The target was ribosomal RNA small subunit methyltransferase G from Rhodobacterales, or possibly one domain of it. Its site combined a helical surface, the loops flanking it and a neighbouring patch of strands. The binder was a nanobody, and both chains are numbered sequentially, without antibody numbering.

Target sequence: MTTTRDLAGLDLSPVTLERLDALDSLVRRWTEKINLISPATVPDLWTRHILDSAQLWPLSPVGAKAWADLGAGGGFPGLVIAILATEAGSPKVTLIESDGRKCAFLRTAVRELGLSALILDQRVETAPPQAADVVSARALAPLATLLPFVARHLAPGGTALLPKGRDHAAELDAARTAGWRFEVEAVPSRTDPAARILRLTGLAHG

Starting nanobody: QVQLQESGGGLVQAGGSLRLSCAASGNIFSTYTMGWYRQAPGKEREFVAAIFYGGSANYADSVKGRFTISRDNAKNTVYLQMNSLKPEDTAVYYCASGGNLYWGQGTQVTVSS

The two are predicted to dock like this:
């Protein structure tokens, strides 16, 4: 175990910290060959990706049983959530990703880190609806375009946790103009003062 | 270190009321979702209520209209007001944080008929 970095105030076991360190190393090795993360973020991978993902965990509903991460990409937030879920014993985590090379990475990470997460190598718009208590997605699409995918995979009464950048207010306005209804709390991000994690509930399209 | 400590449990007659408290310490941030679970003998732990840091709450159907969750961020404390108690509410009540990583040790609530 080699790190004592900021973990969004989480007090994690040594095994879980080792899994996060191993994830950091895996992403650094694989992103040289396939574009898992932006090259500009590699020097600060922990803050830009691991912490940025882990901060969703305290915001999740108590007692969630299923979590779907849409467009899992290089595993953020999905693999970080799966690591935390393994320590907690719940929820079951499903990572949906359509790129075959990224799925190969995700499967390698699940195997090497000893996670029980499921990888669905399918497009978010056609994968079987997950009926998840929590849906997450980072950098997949603008909010108005993203919400049909979120709604597809979200259980009734479920919560969406959607990291968004400085344009989050405009994206919320655009989603409402497109006919989406929801309650929202815009949580300040620990990694960027201009960013928010959008916590959406009551999602419906009118 | 996050530590959760429940209090306020006890014996009460059916139709009565109790107020449970959960004091959070350590590195709890005000942005945590907090909630209550309960476990009756021989049964699985079940969700009771949760409250987001902004104040929105949700409840299990079995307690809606009878139980109210609230939080005092200045005191790092979450409350469960339990009214119109029934014998089936008898259980150990556990405080929990969002993500299910932190749990209290539980407080016994016993509702006699």
């Amino acid at each position: 175990m080699t790190t004592t970095r900021d973990l969004a105030g989480l007090d994690l076991s040594p095994v879980t910290l080792e899994r996060l360190d191993a994830l950091d190393s895996l992403v650094r090795r694989w992103t040289e060959k396939i574009n898992l993360i932006s090259p500009a973020t590699v020097p600060d991978l922990w803050t830009r990706h691991i912490l940025d993902s882990a901060q969703l965990w305290p915001l999740s509903p108590v007692g969630a049983k299923a979590w779907a991460d849409l467009g899992a990409g290089g595993g953020f937030p999905g693999l970080v959530i799966a690591i935390l879920a393994t320590e907690a014993g719940s929820p079951k985590v499903t990572l949906i990703e359509s790129d075959g090379r990224k799925c190969a990475f995700l499967r390698t990470a699940v195997r090497e880190l000893g996670l029980s997460a499921l990888i669905l190598d399918q497009r978010v718009e056609t994968a079987p609806p997950q009926a998840a208590d929590v849906v997450s997605a980072r950098a997949l699409a603008p909010l108005a375009t993203l919400l049909p995918f979120v709604a597809r995979h979200l259980a009734p009464g479920g919560t969406a946790l959607l990291p968004k950048g400085r344009d989050h207010a405009a994206e919320l306005d655009a989603a409402r103009t497109a006919g989406w209804r929801f309650e929202v709390e815009a949580v300040p991000s620990r990694t960027d003062p201009a960013a928010r994690i959008l916590r959406l509930t009551g999602l419906a399209h009118g | 270190q996050v530590q959760l400590q429940e209090s306020g449990g006890g014996l009460v007659q059916a139709g009565g009321s109790l107020r449970l408290s959960c004091a959070a310490s350590g590195n709890i941030f005000s942005t945590y979702t907090m909630g209550w679970y309960r476990q009756a003998p021989g049964k699985e732990r079940e969700f009771v209520a949760a409250i987001f840091y902004g104040g929105s709450a949700n409840y299990a159907d079995s307690v809606k209209g009878r139980f109210t969750i609230s939080r005092d961020n200045a005191k790092n404390t979450v409350y469960l007001q339990m009214n119109s108690l029934k014998p089936e509410d008898t259980a150990v009540y556990y405080c929990a944080s969002g993500g299910n990583l932190y749990w209290g040790q539980g407080t016994q609530v016993t509702v006699s008929s």

Initially, the nanobody's CDR1 lay against target L10, P58 and L59, its CDR2 faced the strands at E185, V187 and R199, and its CDR3 reached W57, E87 and A88. All structures and outcomes here were computed, and no affinity was measured. Each candidate was compared with the parent sequence, meaning the best design up to that point.

## Candidate 1: position 52

F52->I replaced a CDR2 phenylalanine that packed against target E185 and R199. The candidate was predicted to bind more weakly, and the parent sequence was kept. No reliable binding arrangement emerged. A flat ring may cover these long side chains better than branched isoleucine does.

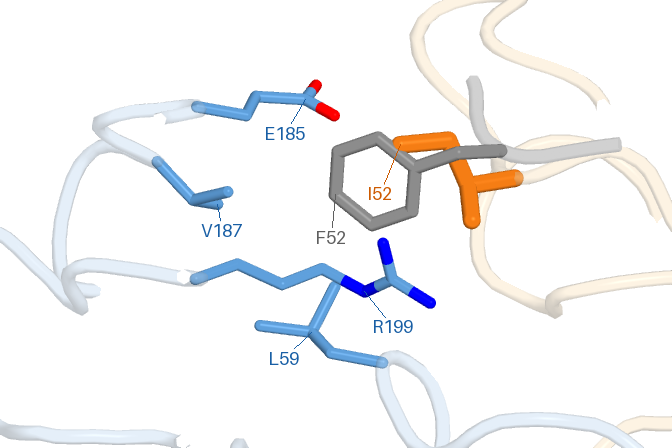
F52->I is shown near target L59, E185, V187 and R199, with the old side chain gray, the new one orange and target residues blue. These views use one predicted model apiece and draw its polar contacts as dashes; the discussion ignores those that don't recur across predictions.

## Candidate 2: position 27

N27->S shortened a CDR1 residue that had no consistent contact with the target. The result was expected to be a weaker binder and was set aside. Its placement was uncertain, and the contacts did not explain why.

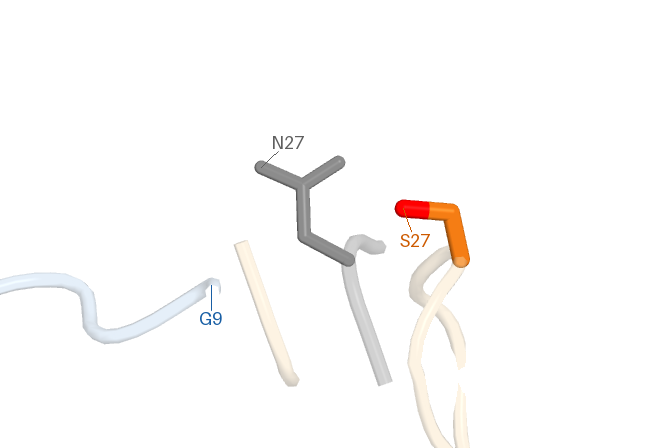
N27->S is shown near target G9, with the variant laid onto the earlier design's pose.

## Candidate 3: position 101

L101->F put an aromatic ring in CDR3, where leucine had rested on target W57, E87 and A88. The modelled interface improved, and this became the parent sequence. Phenylalanine kept those partners and added target L12 and L84, although binder G54 lost its backbone hydrogen bond to E185. The larger side chain probably filled this mostly hydrophobic pocket more completely.

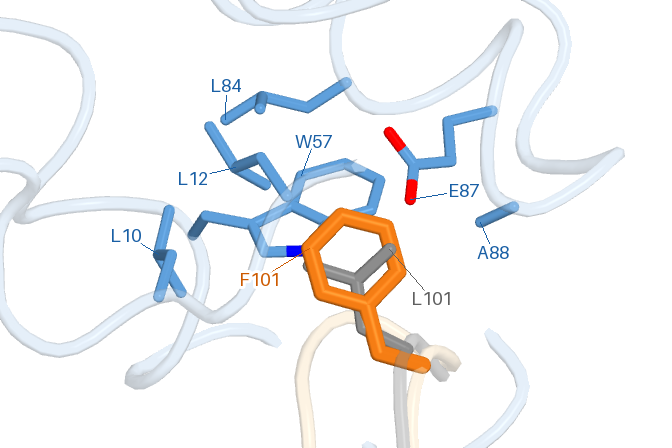
L101->F is shown among target L10, L12, W57, L84, E87 and A88.

## Candidate 4: position 99

G99->N added a side chain to a CDR3 glycine whose backbone hydrogen-bonded to target W57 and S60. Predicted binding was much weaker, so glycine stayed. The nanobody could no longer be placed with confidence. Such a close backbone approach may leave no room for a side chain.

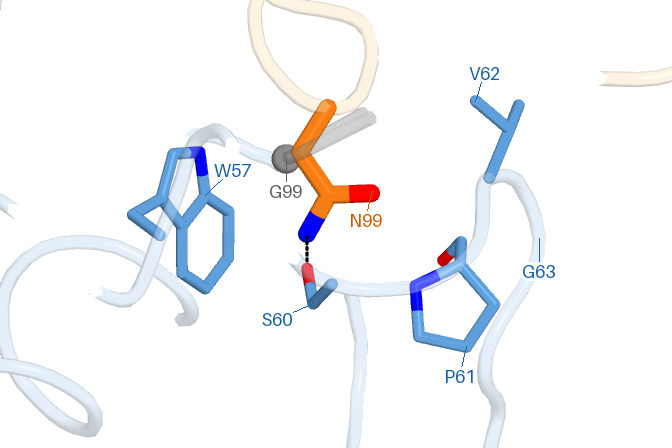
G99->N is shown beside target W57, S60, P61, V62 and G63.

## Candidate 5: positions 52, 56 and 99

F52->H/S56->A/G99->Y changed CDR2 and CDR3 together. In the parent sequence, F52 covered target L59, E185, V187 and R199, S56 hydrogen-bonded to E185, and G99 bonded to W57 and S60. The modelled interface deteriorated sharply, and none of the substitutions was retained. No dependable pose was found. Crowding at position 99 was plausible, but its effect could not be separated from the more polar ring at 52 or the lost hydroxyl at 56.

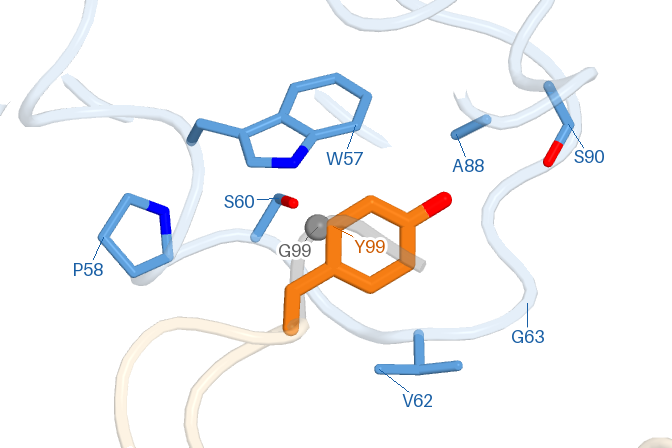
G99->Y is shown with target W57, P58, S60, V62, G63, A88 and S90.

## Candidate 6: position 35

G35->T enlarged a glycine at the end of CDR1 that only grazed target V62. This candidate was expected to be a far weaker binder and was dropped. It had no well-defined position on the target. Threonine may have intruded on the space where V62 met the nanobody's Y37 and A50.

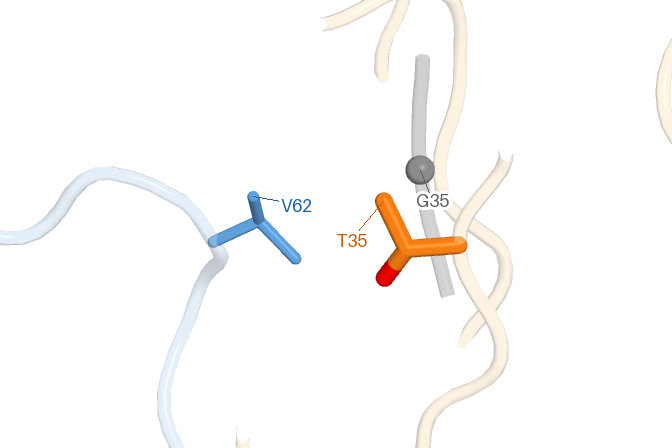
G35->T is shown next to target V62.

## Candidate 7: position 28

I28->T made a CDR1 residue smaller and more polar, where isoleucine had lightly brushed target G9. The variant was predicted to bind more weakly, leaving the parent sequence unchanged. Its pose was unresolved. So faint a contact explains little, though isoleucine may have helped support the loop.

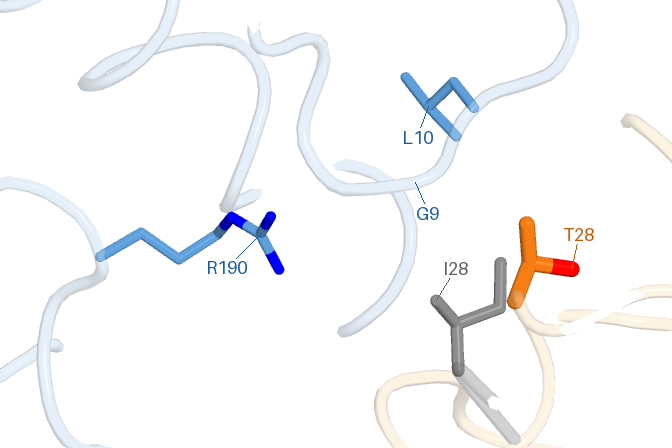
I28->T is shown near target G9, L10 and R190.

## Candidate 8: positions 32, 52 and 102

Y32->W/F52->Q/Y102->L altered an aromatic residue in each CDR. Y32 had packed on target L10 and P58, F52 had covered L59, E185, V187 and R199, and Y102 had hydrogen-bonded to the backbone of D11. Expected binding weakened greatly, and the set was discarded. No trustworthy complex resulted. Leucine lacks tyrosine's hydroxyl and glutamine lacks a ring, while tryptophan needs extra room, so no single cause could be assigned.

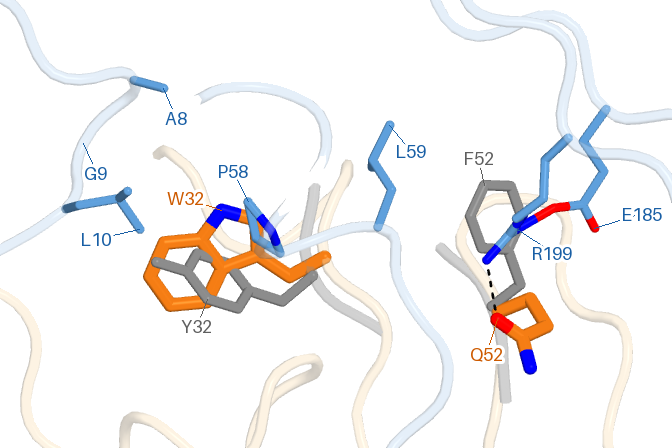
F52->Q and Y32->W are shown with target A8, G9, L10, P58, L59, E185 and R199.

## Candidate 9: position 52

F52->L placed an aliphatic side chain where the ring had met target L59, E185, V187 and R199. The candidate was predicted to bind much more weakly, and phenylalanine remained. As with isoleucine, the binding arrangement was uncertain. Hydrophobicity alone seemed insufficient here, suggesting a need for the ring's breadth and shape.

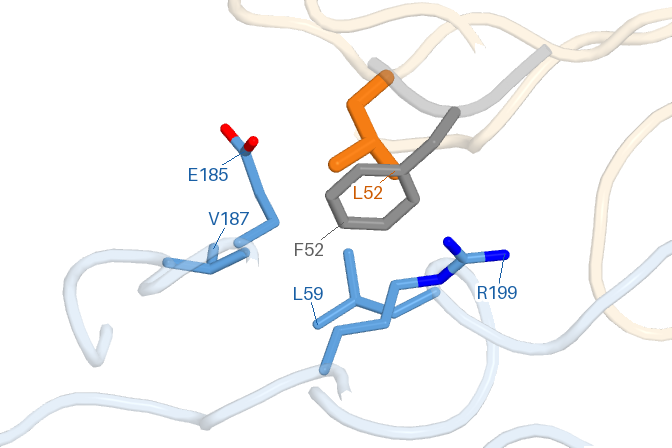
F52->L is shown against target L59, E185, V187 and R199.

## Candidate 10: position 32

Y32->I exchanged the CDR1 tyrosine lying on target L10 and P58 for a branched side chain. A much weaker binder was expected, so the substitution was rejected. The model gave no convincing pose. Aromatic faces often pack well against proline, and isoleucine probably could not reproduce that fit.

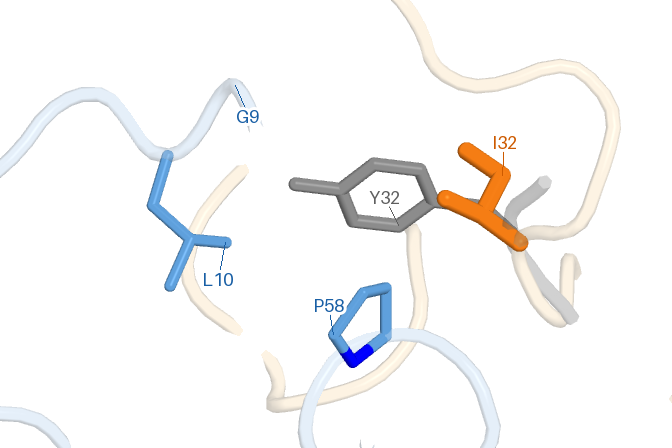
Y32->I is shown near target G9, L10 and P58.

## Candidate 11: position 56

S56->H replaced the CDR2 serine that hydrogen-bonded to target E185 through both its backbone and its side chain. The modelled interface deteriorated markedly, and serine was kept. The nanobody's placement became unreliable. Histidine can also form hydrogen bonds, but its bulk and longer reach may have suited this spot poorly.

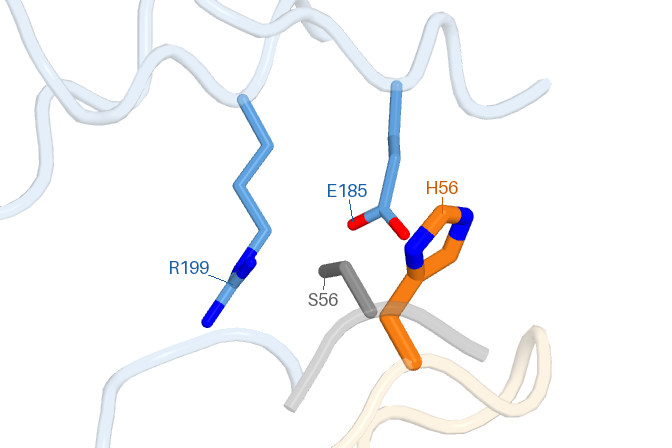
S56->H is shown beside target E185 and R199.

## Candidate 12: position 53

Y53->V shrank a CDR2 residue that packed on target V187. This candidate was predicted to bind more tightly and became the parent sequence. Valine packed on target L59 instead, and binder S56 gained a hydrogen bond to R199. A compact hydrophobic side chain may have let CDR2 settle more favorably between the helix and the strands.

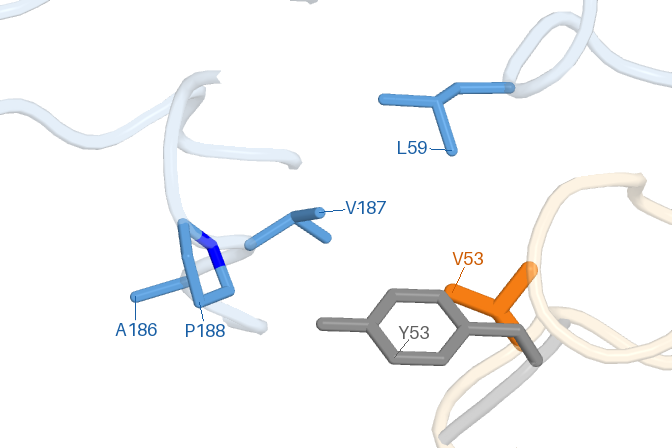
Y53->V is shown with target L59, A186, V187 and P188.

## Candidate 13: position 32

Y32->F removed the hydroxyl from the ring resting on target L10 and P58. Predicted binding was essentially unchanged, and the parent sequence stood. Phenylalanine kept the same partners, while binder Q1 lost its packing on target D11. The ring therefore appeared to matter more than the hydroxyl.

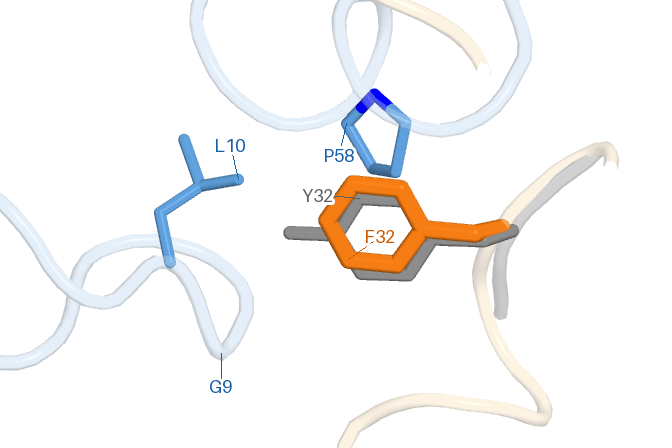
Y32->F is shown near target G9, L10 and P58.

## Candidate 14: position 101

F101->Y added a hydroxyl to the CDR3 ring nestled among target L10, L12, W57, L84, E87 and A88. The variant was expected to be a far weaker binder and was not carried forward. It lacked a credible pose. A pocket that preferred phenylalanine to leucine may still have offered neither space nor a hydrogen-bond partner for a polar tip.

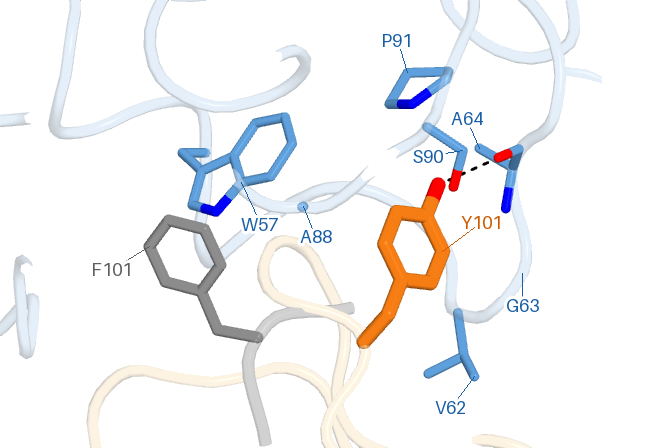
F101->Y is shown with target W57, V62, G63, A64, A88, S90 and P91.

## Candidate 15: position 32

Y32->R introduced a flexible, charged side chain where tyrosine had packed on target L10 and P58. The modelled interface deteriorated severely, so tyrosine stayed. No clear binding mode emerged. Alongside the isoleucine and phenylalanine results, this suggested that the nonpolar patch favored an aromatic ring.

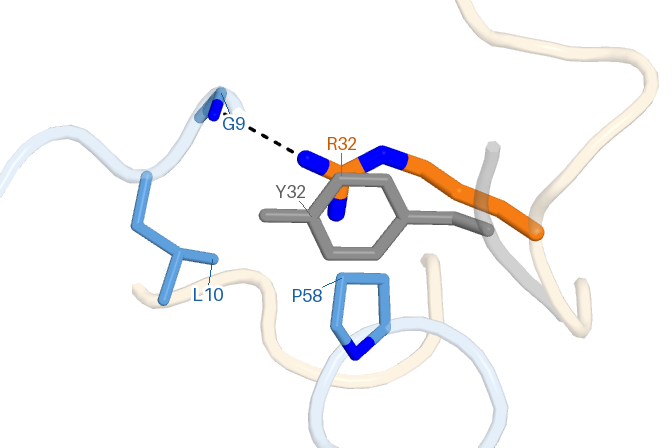
Y32->R is shown beside target G9, L10 and P58.

## Candidate 16: positions 27, 32 and 52

N27->G/Y32->F/F52->Y combined CDR1 and CDR2 substitutions. N27 had no lasting target contact, Y32 lay on target L10 and P58, and F52 covered L59, E185, V187 and R199. The combination was predicted to bind more weakly and was set aside.

G27 likewise made no steady contact and F32 preserved the ring's packing, but Y52 packed only on R199. Binder G54 regained its backbone bond to target E185, while S56 lost its side-chain bond to that residue. The reduced packing at position 52 was a plausible cause, though F52->Y was not tested alone.

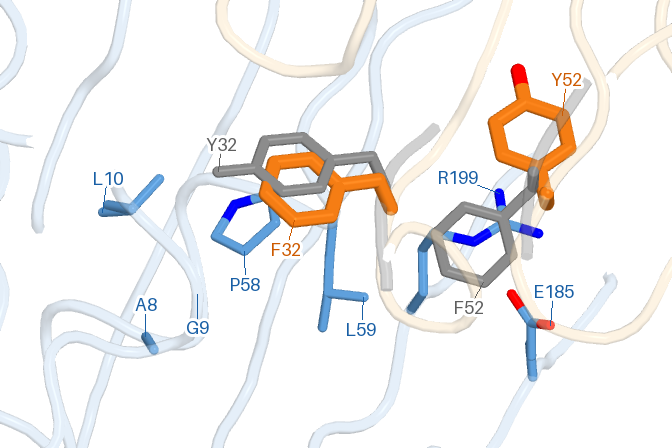
F52->Y and Y32->F are shown with target A8, G9, L10, P58, L59, E185 and R199.

## Candidate 17: positions 31, 32 and 100

T31->R/Y32->F/N100->L changed CDR1 and CDR3. T31 had packed on target P58, and Y32 on L10 and P58. N100 had touched G63 and hydrogen-bonded to its backbone and to S90. The candidate was expected to be a stronger binder, and all three substitutions entered the parent sequence.

R31 hydrogen-bonded to the backbone of target P188 and packed on R190, despite their like charges. F32 kept its partners, while L100 packed on G63 without asparagine's hydrogen bonds. Elsewhere, binder V2 gained a backbone bond to target D11, Y37 lost its bond to V62 and its packing on G63, and G99 lost its bond to W57. Because Y32->F alone had made little difference, the gain probably involved arginine's longer reach, the leucine, or the combination.

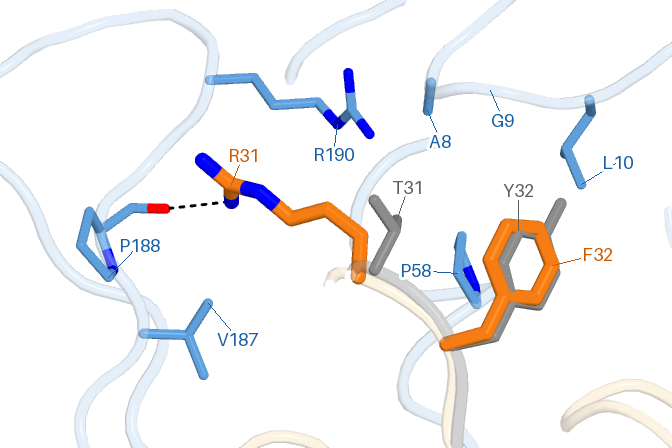
T31->R and Y32->F are shown with target A8, G9, L10, P58, V187, P188 and R190.

## Candidate 18: position 27

N27->G removed the side chain from the CDR1 asparagine that had no regular target partner. The modelled interface improved, and the substitution was kept. Glycine made no steady contact either, but binder G99 gained a backbone-to-backbone hydrogen bond with target P61, and Q1 stopped packing on D11. The effect was presumably indirect. Glycine may have allowed a loop shape less accessible to asparagine or serine, although serine was tested in an earlier parent sequence.

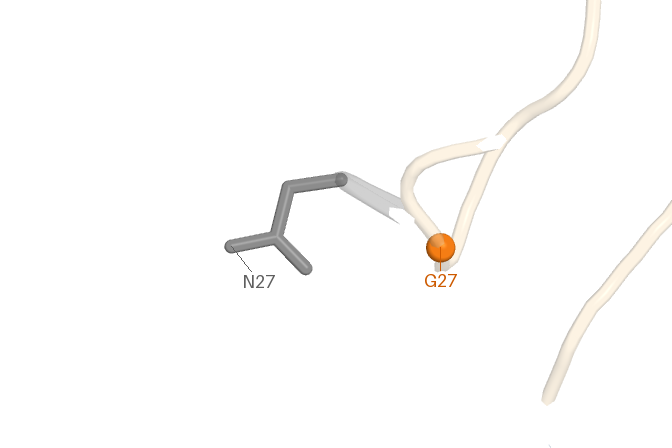
N27->G is shown with the old binder laid onto the new pose, and no target residue is close enough to be drawn.

## What the predictions favored

The best design overall was candidate 18, carrying N27->G/T31->R/Y32->F/Y53->V/N100->L/L101->F. It was predicted to bind much more tightly than the starting nanobody, with a confidently modelled interface.

Final nanobody: QVQLQESGGGLVQAGGSLRLSCAASGGIFSRFTMGWYRQAPGKEREFVAAIFVGGSANYADSVKGRFTISRDNAKNTVYLQMNSLKPEDTAVYYCASGGLFYWGQGTQVTVSS

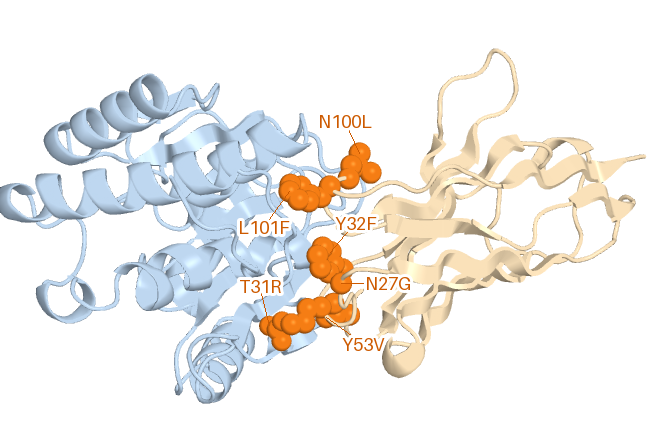
The whole final complex is shown with the target pale blue, the binder pale orange and side chains that differ from the start as orange spheres.

The predictions favored aromatic rings at three binder positions. Phenylalanine at 101 suited the target pocket around L12, W57 and A88, phenylalanine at 52 covered L59, E185, V187 and R199, and either phenylalanine or tyrosine at 32 lay on L10 and P58.

Around those rings, they favored small residues: valine at 53 against target L59, serine at 56 bonding to E185 and R199, and glycine at 27, 35 and 99. Binder T33 and G99 hydrogen-bonded along the target's P58 to P61 stretch, Y37 and A50 packed on V62, and V2 and Y102 held D11. Arginine at 31 and leucine at 100 were supported only as part of a combination.

The predictions argued against aliphatic replacements at 32 or 52, arginine at 32, a hydroxyl on the ring at 101, and added bulk at 35, 56 or 99. Serine at 27 and threonine at 28 were also disfavored, even though those positions had little or no direct contact with the target.